Q: Which residue stands out at this site?

A: The methionine that begins the target chain, a flexible, oily side chain on a loop beside a mostly helical surface. The target is Caspase-1-A from Percomorphaceae, possibly a single domain of it, and the binder is an antibody Fv.

Q: The target sequence is MAATLMENRTRFVDRCSKEVINQLLDDLLLDGIINDGEKESILEENNSRADKARNLIDVVRMKGDVPSMALINHLQQRDPMLHALLLGL

The starting binder is VH: EVQLQQSGAELVRAGSSVKMSCKASGYTTTRYYFNWVKQRPGQGLEWIGYIQPANGETKYNEKFKGKTTLTVDKSSSTAYMQLRSLTSEDSAVYFCARNLLSIFAFGAGYWGQGTTLTVSS VL: DIQMTQTTSSLSASLGDRVTISCRASQDIFNMLNWYQQKPDGTVSLLIYYTSSLASGVPSRFSGSGSGTDYSLTISNLEQEDIATYFCQQFVWLPTTFGGGTKLEIK

Co-folded model of the target and the binder:
Amino acid sequence: MAATLMENRTRFVDRCSKEVINQLLDDLLLDGIINDGEKESILEENNSRADKARNLIDVVRMKGDVPSMALINHLQQRDPMLHALLLGL
Amino acid sequence: EVQLQQSGAELVRAGSSVKMSCKASGYTTTRYYFNWVKQRPGQGLEWIGYIQPANGETKYNEKFKGKTTLTVDKSSSTAYMQLRSLTSEDSAVYFCARNLLSIFAFGAGYWGQGTTLTVSS
Amino acid sequence: DIQMTQTTSSLSASLGDRVTISCRASQDIFNMLNWYQQKPDGTVSLLIYYTSSLASGVPSRFSGSGSGTDYSLTISNLEQEDIATYFCQQFVWLPTTFGGGTKLEIK
Repeated sequence: MAATLMENRTRFVDRCSKEVINQLLDDLLLDGIINDGEKESILEENNSRADKARNLIDVVRMKGDVPSMALINHLQQRDPMLHALLLGL
Repeated sequence: EVQLQQSGAELVRAGSSVKMSCKASGYTTTRYYFNWVKQRPGQGLEWIGYIQPANGETKYNEKFKGKTTLTVDKSSSTAYMQLRSLTSEDSAVYFCARNLLSIFAFGAGYWGQGTTLTVSS
Repeated sequence: DIQMTQTTSSLSASLGDRVTISCRASQDIFNMLNWYQQKPDGTVSLLIYYTSSLASGVPSRFSGSGSGTDYSLTISNLEQEDIATYFCQQFVWLPTTFGGGTKLEIK
């Protein structure tokens, strides 16, 4: 799943809305996949929506396949259209 | 060890409602999801939905959206499922299940013993 | 919804046998597939997650494989305690869906 996120990184960055980014960060924090420091870093060290999206997907995919699977499942709930796009539909 | 204890068997009349419970013990976090699964006699498993105890957020299988209401009492670590407008098609065993880790997509690692619901005419 | 098909609904085998249970998805599920065991008393437990990863405490005689739409569960050296019904589940598409189950009996 991490490789799938890497292959579709540009699509995620181009399409993921500010609202969905915030929802995904809260989901991943609740999961324990990211901690408060990582969430804060993504939000504070990146001023643009696109940069926040890049940092989010990179932090998750670099943590491995299980965290990447969790992002994909949360995305199904938060933005079903983007979920389908990332899975090559 | 995580344990999920479900409420006892129910025998109810068609047209009524029922509320069953699932009490979790042996853990220290609210990061998990309570999933509910239906199994009719001699049939497979059908996902109903989940509830996240930390924020009360729910997701329903569309087939159960008007039939089912999921709630949680965080103070007692107890999830509830209410089924309304009961028919004979609602007669089944209902499981609650918790994901193995806080990640809801990781599969349901812990299962309750099931609650048998029988709906009589 | 994604249909999960287990074409073999019932299977008989002898102790010590190697048994393979198949599961097919109606479209690609990207290895996001779990296997569950339901004992005759109704108890359900997770065996395998993400196609091939064993859940904690599951004996190594259980293994999973597959990709795309075709997946399988293999039990090597079948034991009496393996009498159960086995379900696959995809969890990439909501609603998450299960196969119809394969009931395993010992001859």

What are the answers based on?

A: Structures and effects alike are computed, by comparing predicted interfaces, and none is measured. Numbering runs sequentially along each chain, and the baseline is the best design so far.

Q: Light Tyr50 hydrogen-bonds to the backbone of target Met1 and rests on Asp65 and Met69, while light Leu94 meets target Gln76. How do light Tyr50→Asn and Leu94→Val affect the bound state?

A: It is predicted to be greatly destabilised. No reliable pose emerges. Both side chains shorten, and asparagine probably cannot replace the ring's reach and packing, though either edit could be responsible.

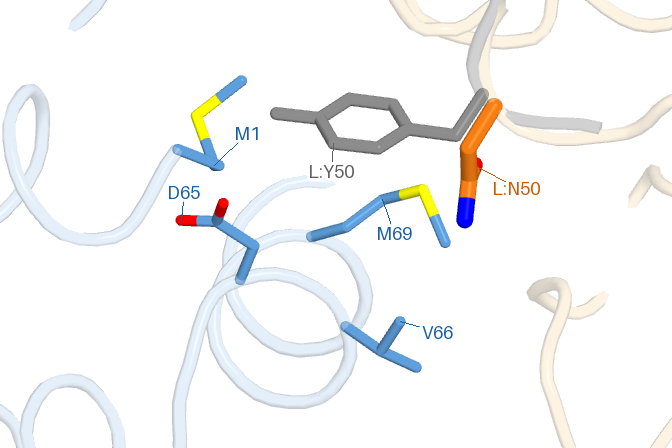
Light Tyr50→Asn on the earlier pose near target Met1, Asp65 and Met69, with the old side chain gray, the new one orange and target residues blue. Only one of the repeated predictions is pictured each time, with dashes for its possible hydrogen bonds; the discussion ignores those that don't recur across predictions.

Q: Heavy Ser102 grazes target Asp31, and heavy Phe104 grazes target Asn73. Are heavy Ser102→Leu and Phe104→Tyr a gain or a loss?

A: Seemingly a large loss in predicted binding. The placement becomes uncertain. Added bulk might disturb this loop, CDR-H3, but such faint contacts explain little.

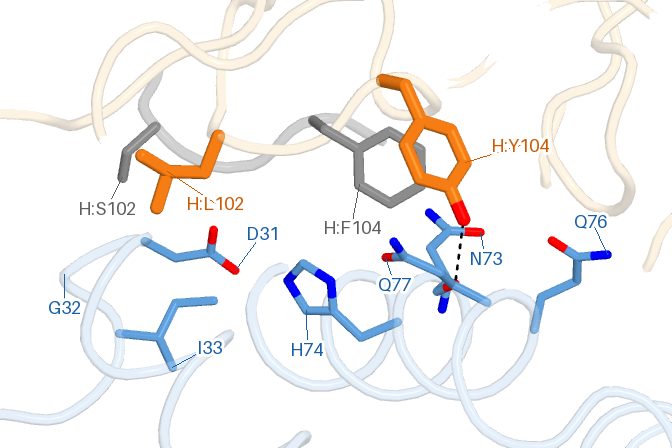
Heavy Ser102→Leu and Phe104→Tyr, with target Asp31, Ile33, Asn73 and His74.

Q: Heavy Arg31 lies against target Leu30 and Asp31, and heavy Ala105 brushes target Met69 and Asn73. If I introduce heavy Arg31→Phe and Ala105→Ser, does binding go down?

A: Yes, it is predicted to drop steeply, with no dependable pose. Removing a positive charge beside an acidic residue may hurt, as may a polar group near methionine.

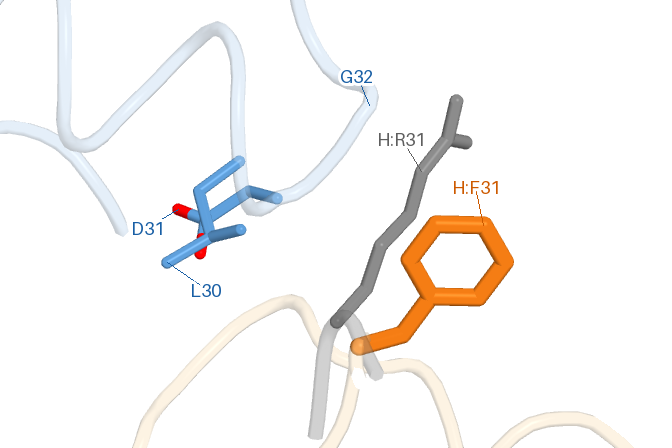
Heavy Arg31→Phe on the earlier pose, with target Leu30, Asp31 and Gly32.

Q: Heavy Tyr33 skims target Asp31 and His74, and heavy Ile103 sits on target Ala70. Heavy Tyr33→Val with Ile103→Lys: keep or toss?

A: Toss; predicted binding worsens. Val33 has no lasting contact. Lys103 lies against target His74 and hydrogen-bonds to Gln77, but approaches Arg78, where repulsion may outweigh that bond.

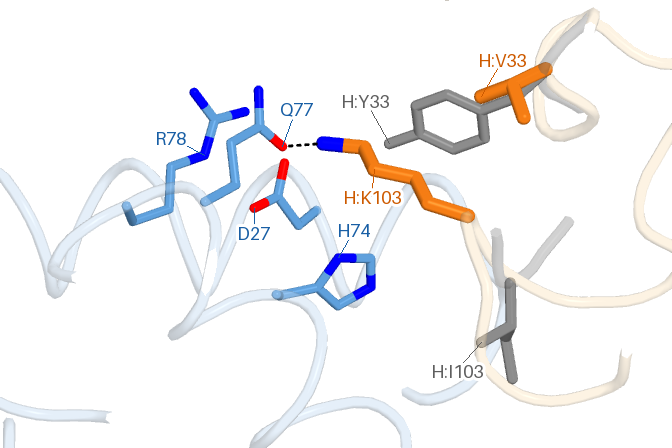
Heavy Ile103→Lys and Tyr33→Val, with target Asp27, His74, Gln77 and Arg78.

Q: Heavy Asn55 just reaches target Leu30, with heavy Tyr33 and light Leu94 placed as before. Can heavy Tyr33→Arg, heavy Asn55→Ser and light Leu94→Tyr together out-bind the baseline?

A: No, the variant is predicted to fall short. Arg33 only grazes target His74, and Ser55 loses touch. Tyr94 stays on target Gln76 and adds a backbone hydrogen bond there, which perhaps cannot offset the thinner heavy-chain contact.

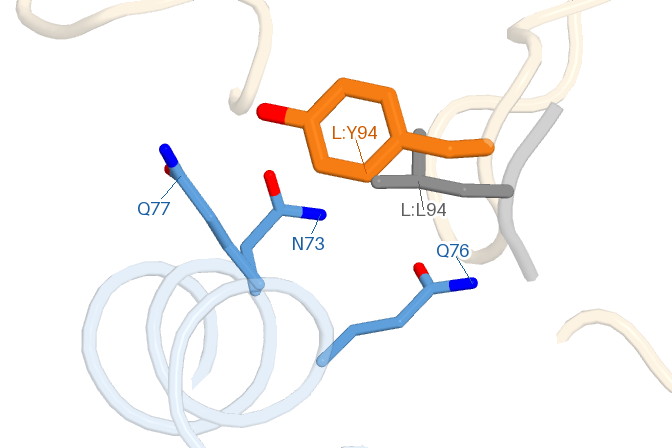
Light Leu94→Tyr, with target Asn73, Gln76 and Gln77.

Q: Light Trp93 covers target His83, Ala84, Leu87 and Leu89, while heavy Ala105 hardly reaches target Met69 and Asn73. What do heavy Ala105→Met and light Trp93→Phe do to the bound state?

A: It is predicted to be stabilised, and both edits enter the baseline. Met105 settles against target Asn73 and His74, plausibly filling space that alanine leaves empty. Phe93 gives up Ala84 but holds the rest of its patch, and neighbouring light Val92 now reaches target Leu87. Neither edit can be credited alone.

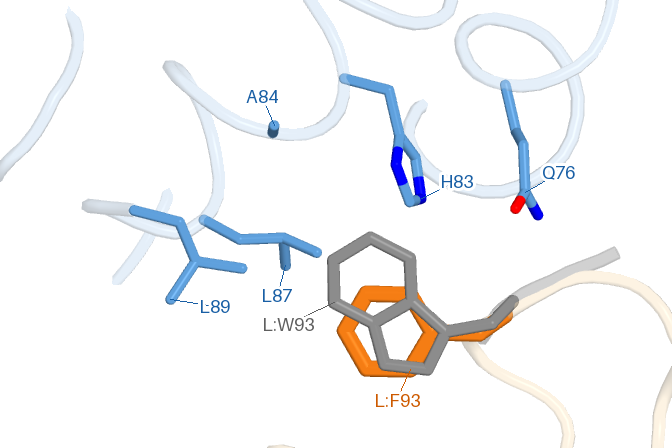
Light Trp93→Phe, with target His83, Ala84, Leu87 and Leu89.

Q: In this baseline, heavy Ser102 brushes target Val66, and heavy Phe104 rests on target Val66 and Ala70. Gain or loss for heavy Ser102→Pro with Phe104→Leu?

A: Seemingly a gain in predicted binding, so both carry forward. Pro102 meets target Asp31, while Leu104 only skims Val66 and Met69. Heavy Ile103 now nestles against target Ile33 and Val66, although heavy Arg31 leaves target Asp31 and Gly32. Proline restricts the backbone and may help present the isoleucine to that hydrophobic patch.

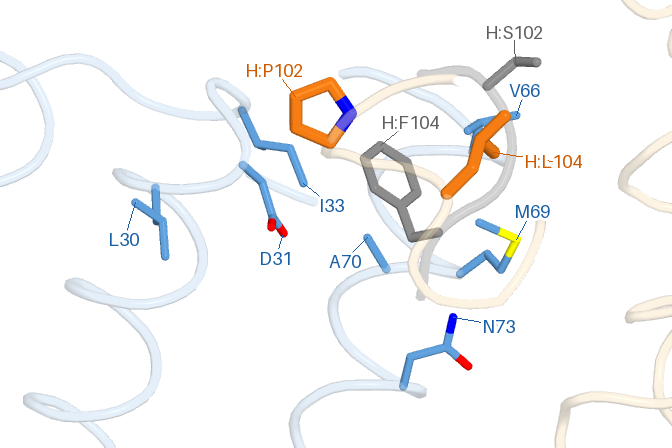
Heavy Phe104→Leu and Ser102→Pro, with target Asp31, Ile33, Val66 and Met69.

Q: Heavy Thr58 has no regular target contact, and heavy Ile103 sits on target Ile33 and Val66. If I introduce heavy Thr58→Ser and Ile103→Asp, does binding go down?

A: Yes, the prediction drops sharply. Ser58 stays clear of the target, while Asp103 lies against Ile33, Val66 and Ala70. Contact persists, but pressing a carboxylate onto nonpolar groups probably costs it water without supplying a partner.

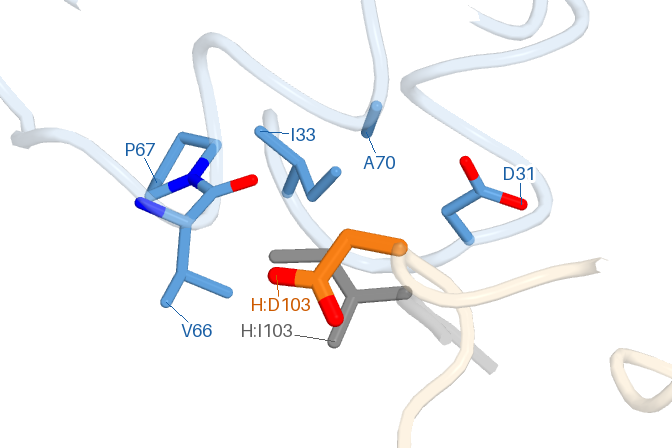
Heavy Ile103→Asp, with target Asp31, Ile33, Val66 and Ala70.

Q: Heavy Tyr33 still skims target Asp31 and His74, and heavy Pro102 leans on target Asp31. Heavy Tyr33→His with Pro102→Phe: keep or toss?

A: Toss; binding is modelled as weaker. His33 makes no steady contact. Phe102 spreads over target Asp31, Ile33 and Val66, while heavy Ile103 loses target Ile33, so the ring may simply displace a well-placed neighbour.

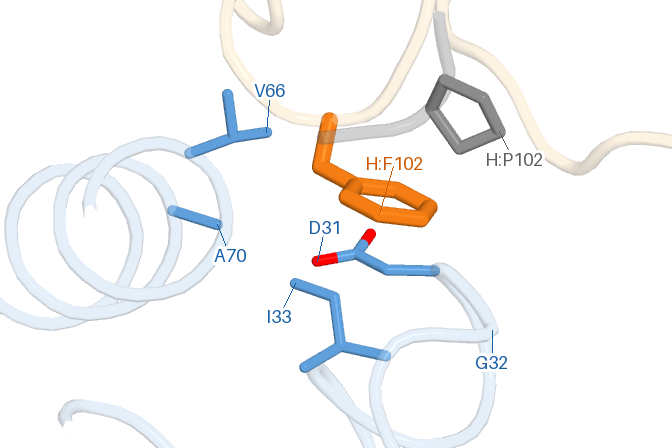
Heavy Pro102→Phe, with target Asp31, Ile33 and Val66.

Q: Heavy Gln52 touches target Leu30, and heavy Asn99 has no stable contact. Light Val92 rests on target Leu87 and makes backbone hydrogen bonds to Gln76 and His83. Can heavy Gln52→Arg, heavy Asn99→Ser and light Val92→Leu out-bind the baseline?

A: Yes, they are predicted to, and all three are kept. Arg52 stays on target Leu30 and adds a salt bridge to Asp31. Ser99 remains out of contact, and Leu92 preserves valine's interactions. Heavy Asn55 also settles onto target Leu30. The charge pairing is a plausible cause, though it is not isolated.

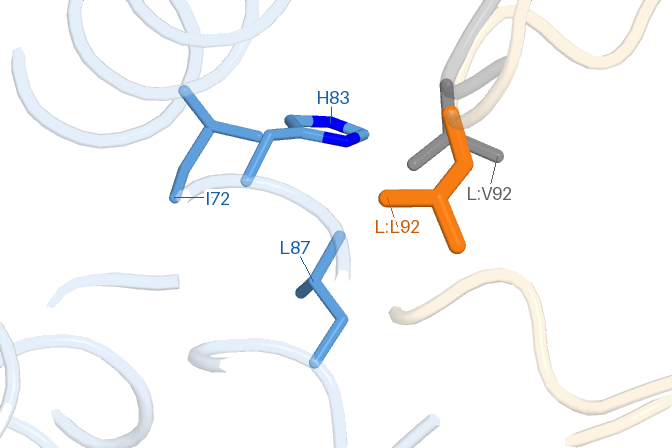
Light Val92→Leu, with target Ile72, His83 and Leu87.

Q: Heavy Ala54 sits on target Leu30, and heavy Ile103 now touches target Asp31, Ile33 and Val66. How do heavy Ala54→Val and Ile103→Pro affect the bound state?

A: It is strongly destabilised in the prediction. No trustworthy pose remains. A second consecutive proline may bend CDR-H3 away from its patch, though valine could contribute.

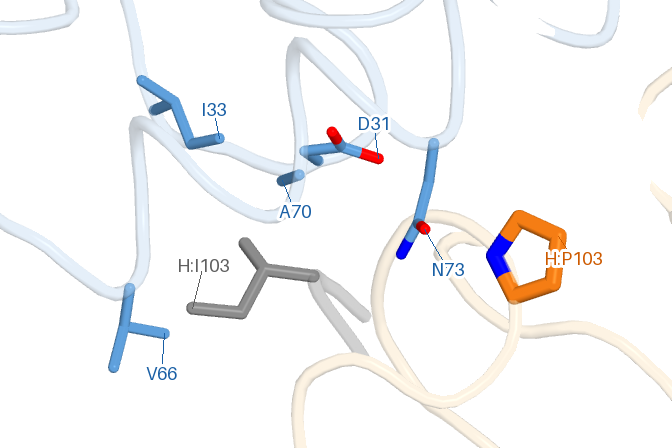
Heavy Ile103→Pro on the earlier pose, with target Asp31, Ile33 and Val66.

Q: Light Phe91 lies on target Met69. Is light Phe91→Tyr, paired with heavy Ile103→Pro at that same patch, a gain or a loss?

A: Seemingly a large predicted loss. Pro103 loses hold of the target. Tyr91 trades packing on Met69 for a backbone hydrogen bond to Asn73, and light Tyr50 loses its bond to target Met1. The interface appears to shift as hydrophobic contacts go.

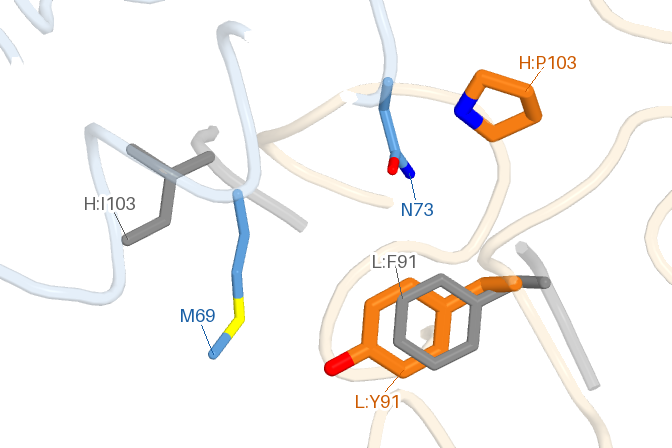
Heavy Ile103→Pro and light Phe91→Tyr, with target Met69 and Asn73.

Q: Light Ile29 makes no lasting target contact. If I combine light Ile29→Val with heavy Ala54→Val and Ile103→Pro, at the Leu30 and Ile33 patches of the target, does binding go down?

A: Yes, it is expected to fall a long way. Val29 and Pro103 are out of contact, and Val54 merely grazes target Leu30, which heavy Arg31 and Asn55 also leave. Proline at heavy 103 is the common suspect, though it never appears alone.

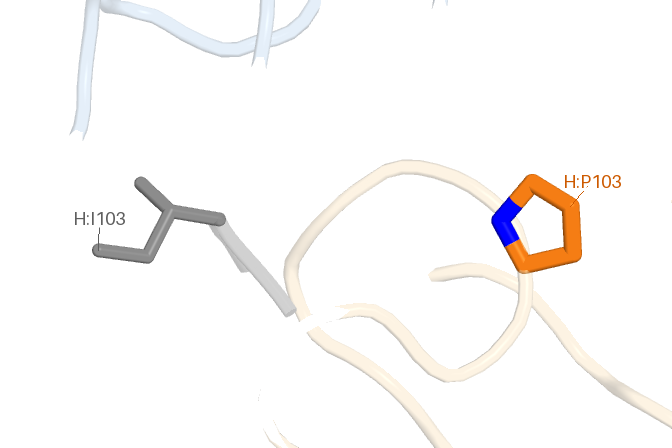
Heavy Ile103→Pro, with no target residue near enough to be drawn.

Q: Light Phe30 rests on target Thr4 and Leu87, and light Phe91 on target Met69. Light Phe30→His with Phe91→Tyr: keep or toss?

A: Toss; predicted binding worsens greatly. His30 moves to target Met1, and Tyr91 only brushes Met69 and Asn73. Both rings become more polar, which probably suits these oily surfaces less well.

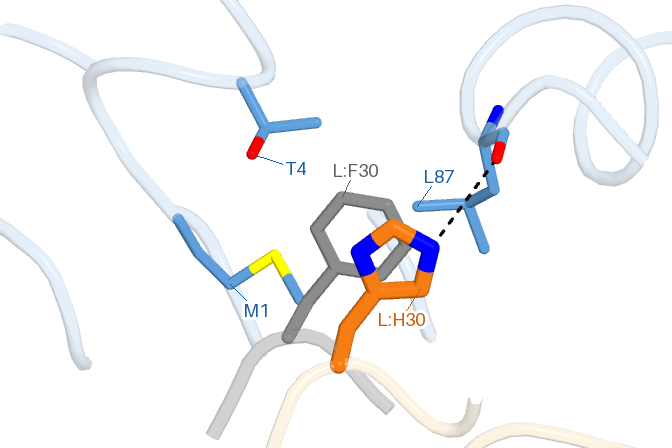
Light Phe30→His, with target Met1, Thr4 and Leu87.

Q: Light Leu33 has no steady target contact. Can light Leu33→Val, with Phe91→Tyr over target Met69, out-bind the baseline?

A: No, it falls far short in the prediction. Val33 stays out of contact and Tyr91 retains Met69, so the edited residues' contacts do not explain it. Elsewhere, heavy Pro102 leaves target Asp31 and light Leu92 loses its bond to target Gln76, hinting at a shifted fit.

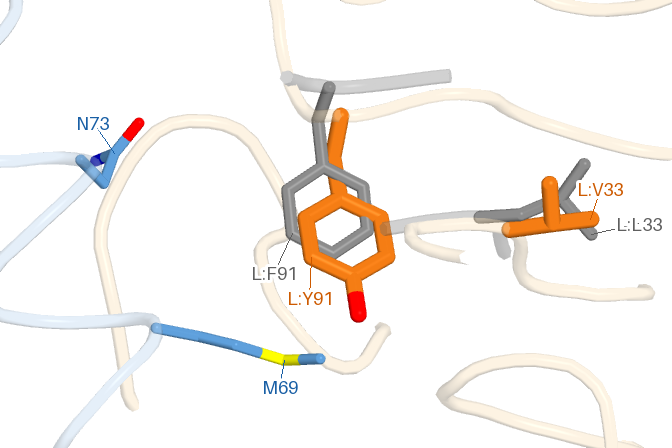
Light Phe91→Tyr and Leu33→Val, with target Met69 and Asn73.

Q: Heavy Pro53 makes no regular contact, and heavy Pro102 leans on target Asp31. What is the impact of heavy Pro53→Ala and Pro102→Ser on the bound state?

A: It is predicted to be severely destabilised. Ala53 stays clear, and Ser102 only skims target Asn73 and His74. Heavy Arg31 and Tyr33 engage target Asp31, but Arg31, Ala54 and Asn55 all let go of target Leu30. Removing the prolines may loosen both loops.

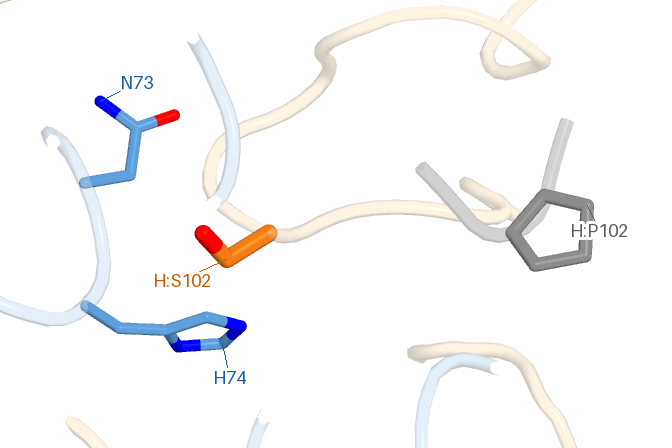
Heavy Pro102→Ser, with target Asn73 and His74.

Q: Which design is best overall?

A: The one carrying heavy Gln52→Arg, Asn99→Ser, Ser102→Pro, Phe104→Leu and Ala105→Met, plus light Val92→Leu and Trp93→Phe. It is predicted to bind far better than the start, with a confidently modelled interface.

Its sequence is VH: EVQLQQSGAELVRAGSSVKMSCKASGYTTTRYYFNWVKQRPGQGLEWIGYIRPANGETKYNEKFKGKTTLTVDKSSSTAYMQLRSLTSEDSAVYFCARSLLPILMFGAGYWGQGTTLTVSS VL: DIQMTQTTSSLSASLGDRVTISCRASQDIFNMLNWYQQKPDGTVSLLIYYTSSLASGVPSRFSGSGSGTDYSLTISNLEQEDIATYFCQQFLFLPTTFGGGTKLEIK

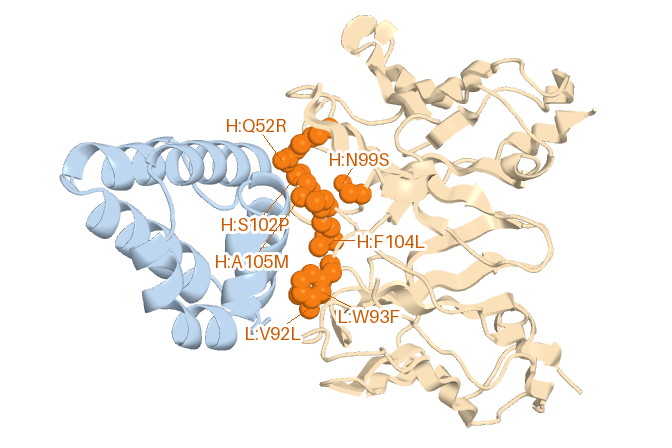
The whole final complex, with the target pale blue, the binder pale orange and side chains that differ from the start as orange spheres.

Q: What does this target want from a binder?

A: On the heavy chain, the predictions favour hydrophobic Ile103 on target Ile33 and Val66, rigid Pro102 beside it, and long Met105 against target Asn73. Arg31, Arg52, Ala54 and Asn55 surround target Leu30, while Arg52 pairs with target Asp31 and Glu57 with target Arg78.

On the light chain, they favour Tyr50, Met32 and Phe91 around target Met69, with the tyrosine bonding to the backbone of target Met1. Nonpolar Phe30, Leu92 and Phe93 cover the patch at target His83, Leu87 and Leu89, and Leu94 meets target Gln76.

Since edits always come in combination, individual blame is an inference. Still, the predictions argue against charge or proline at heavy 103, replacing heavy Tyr33 or Pro102, more polar rings at light 30 and 91, and shortening light Tyr50.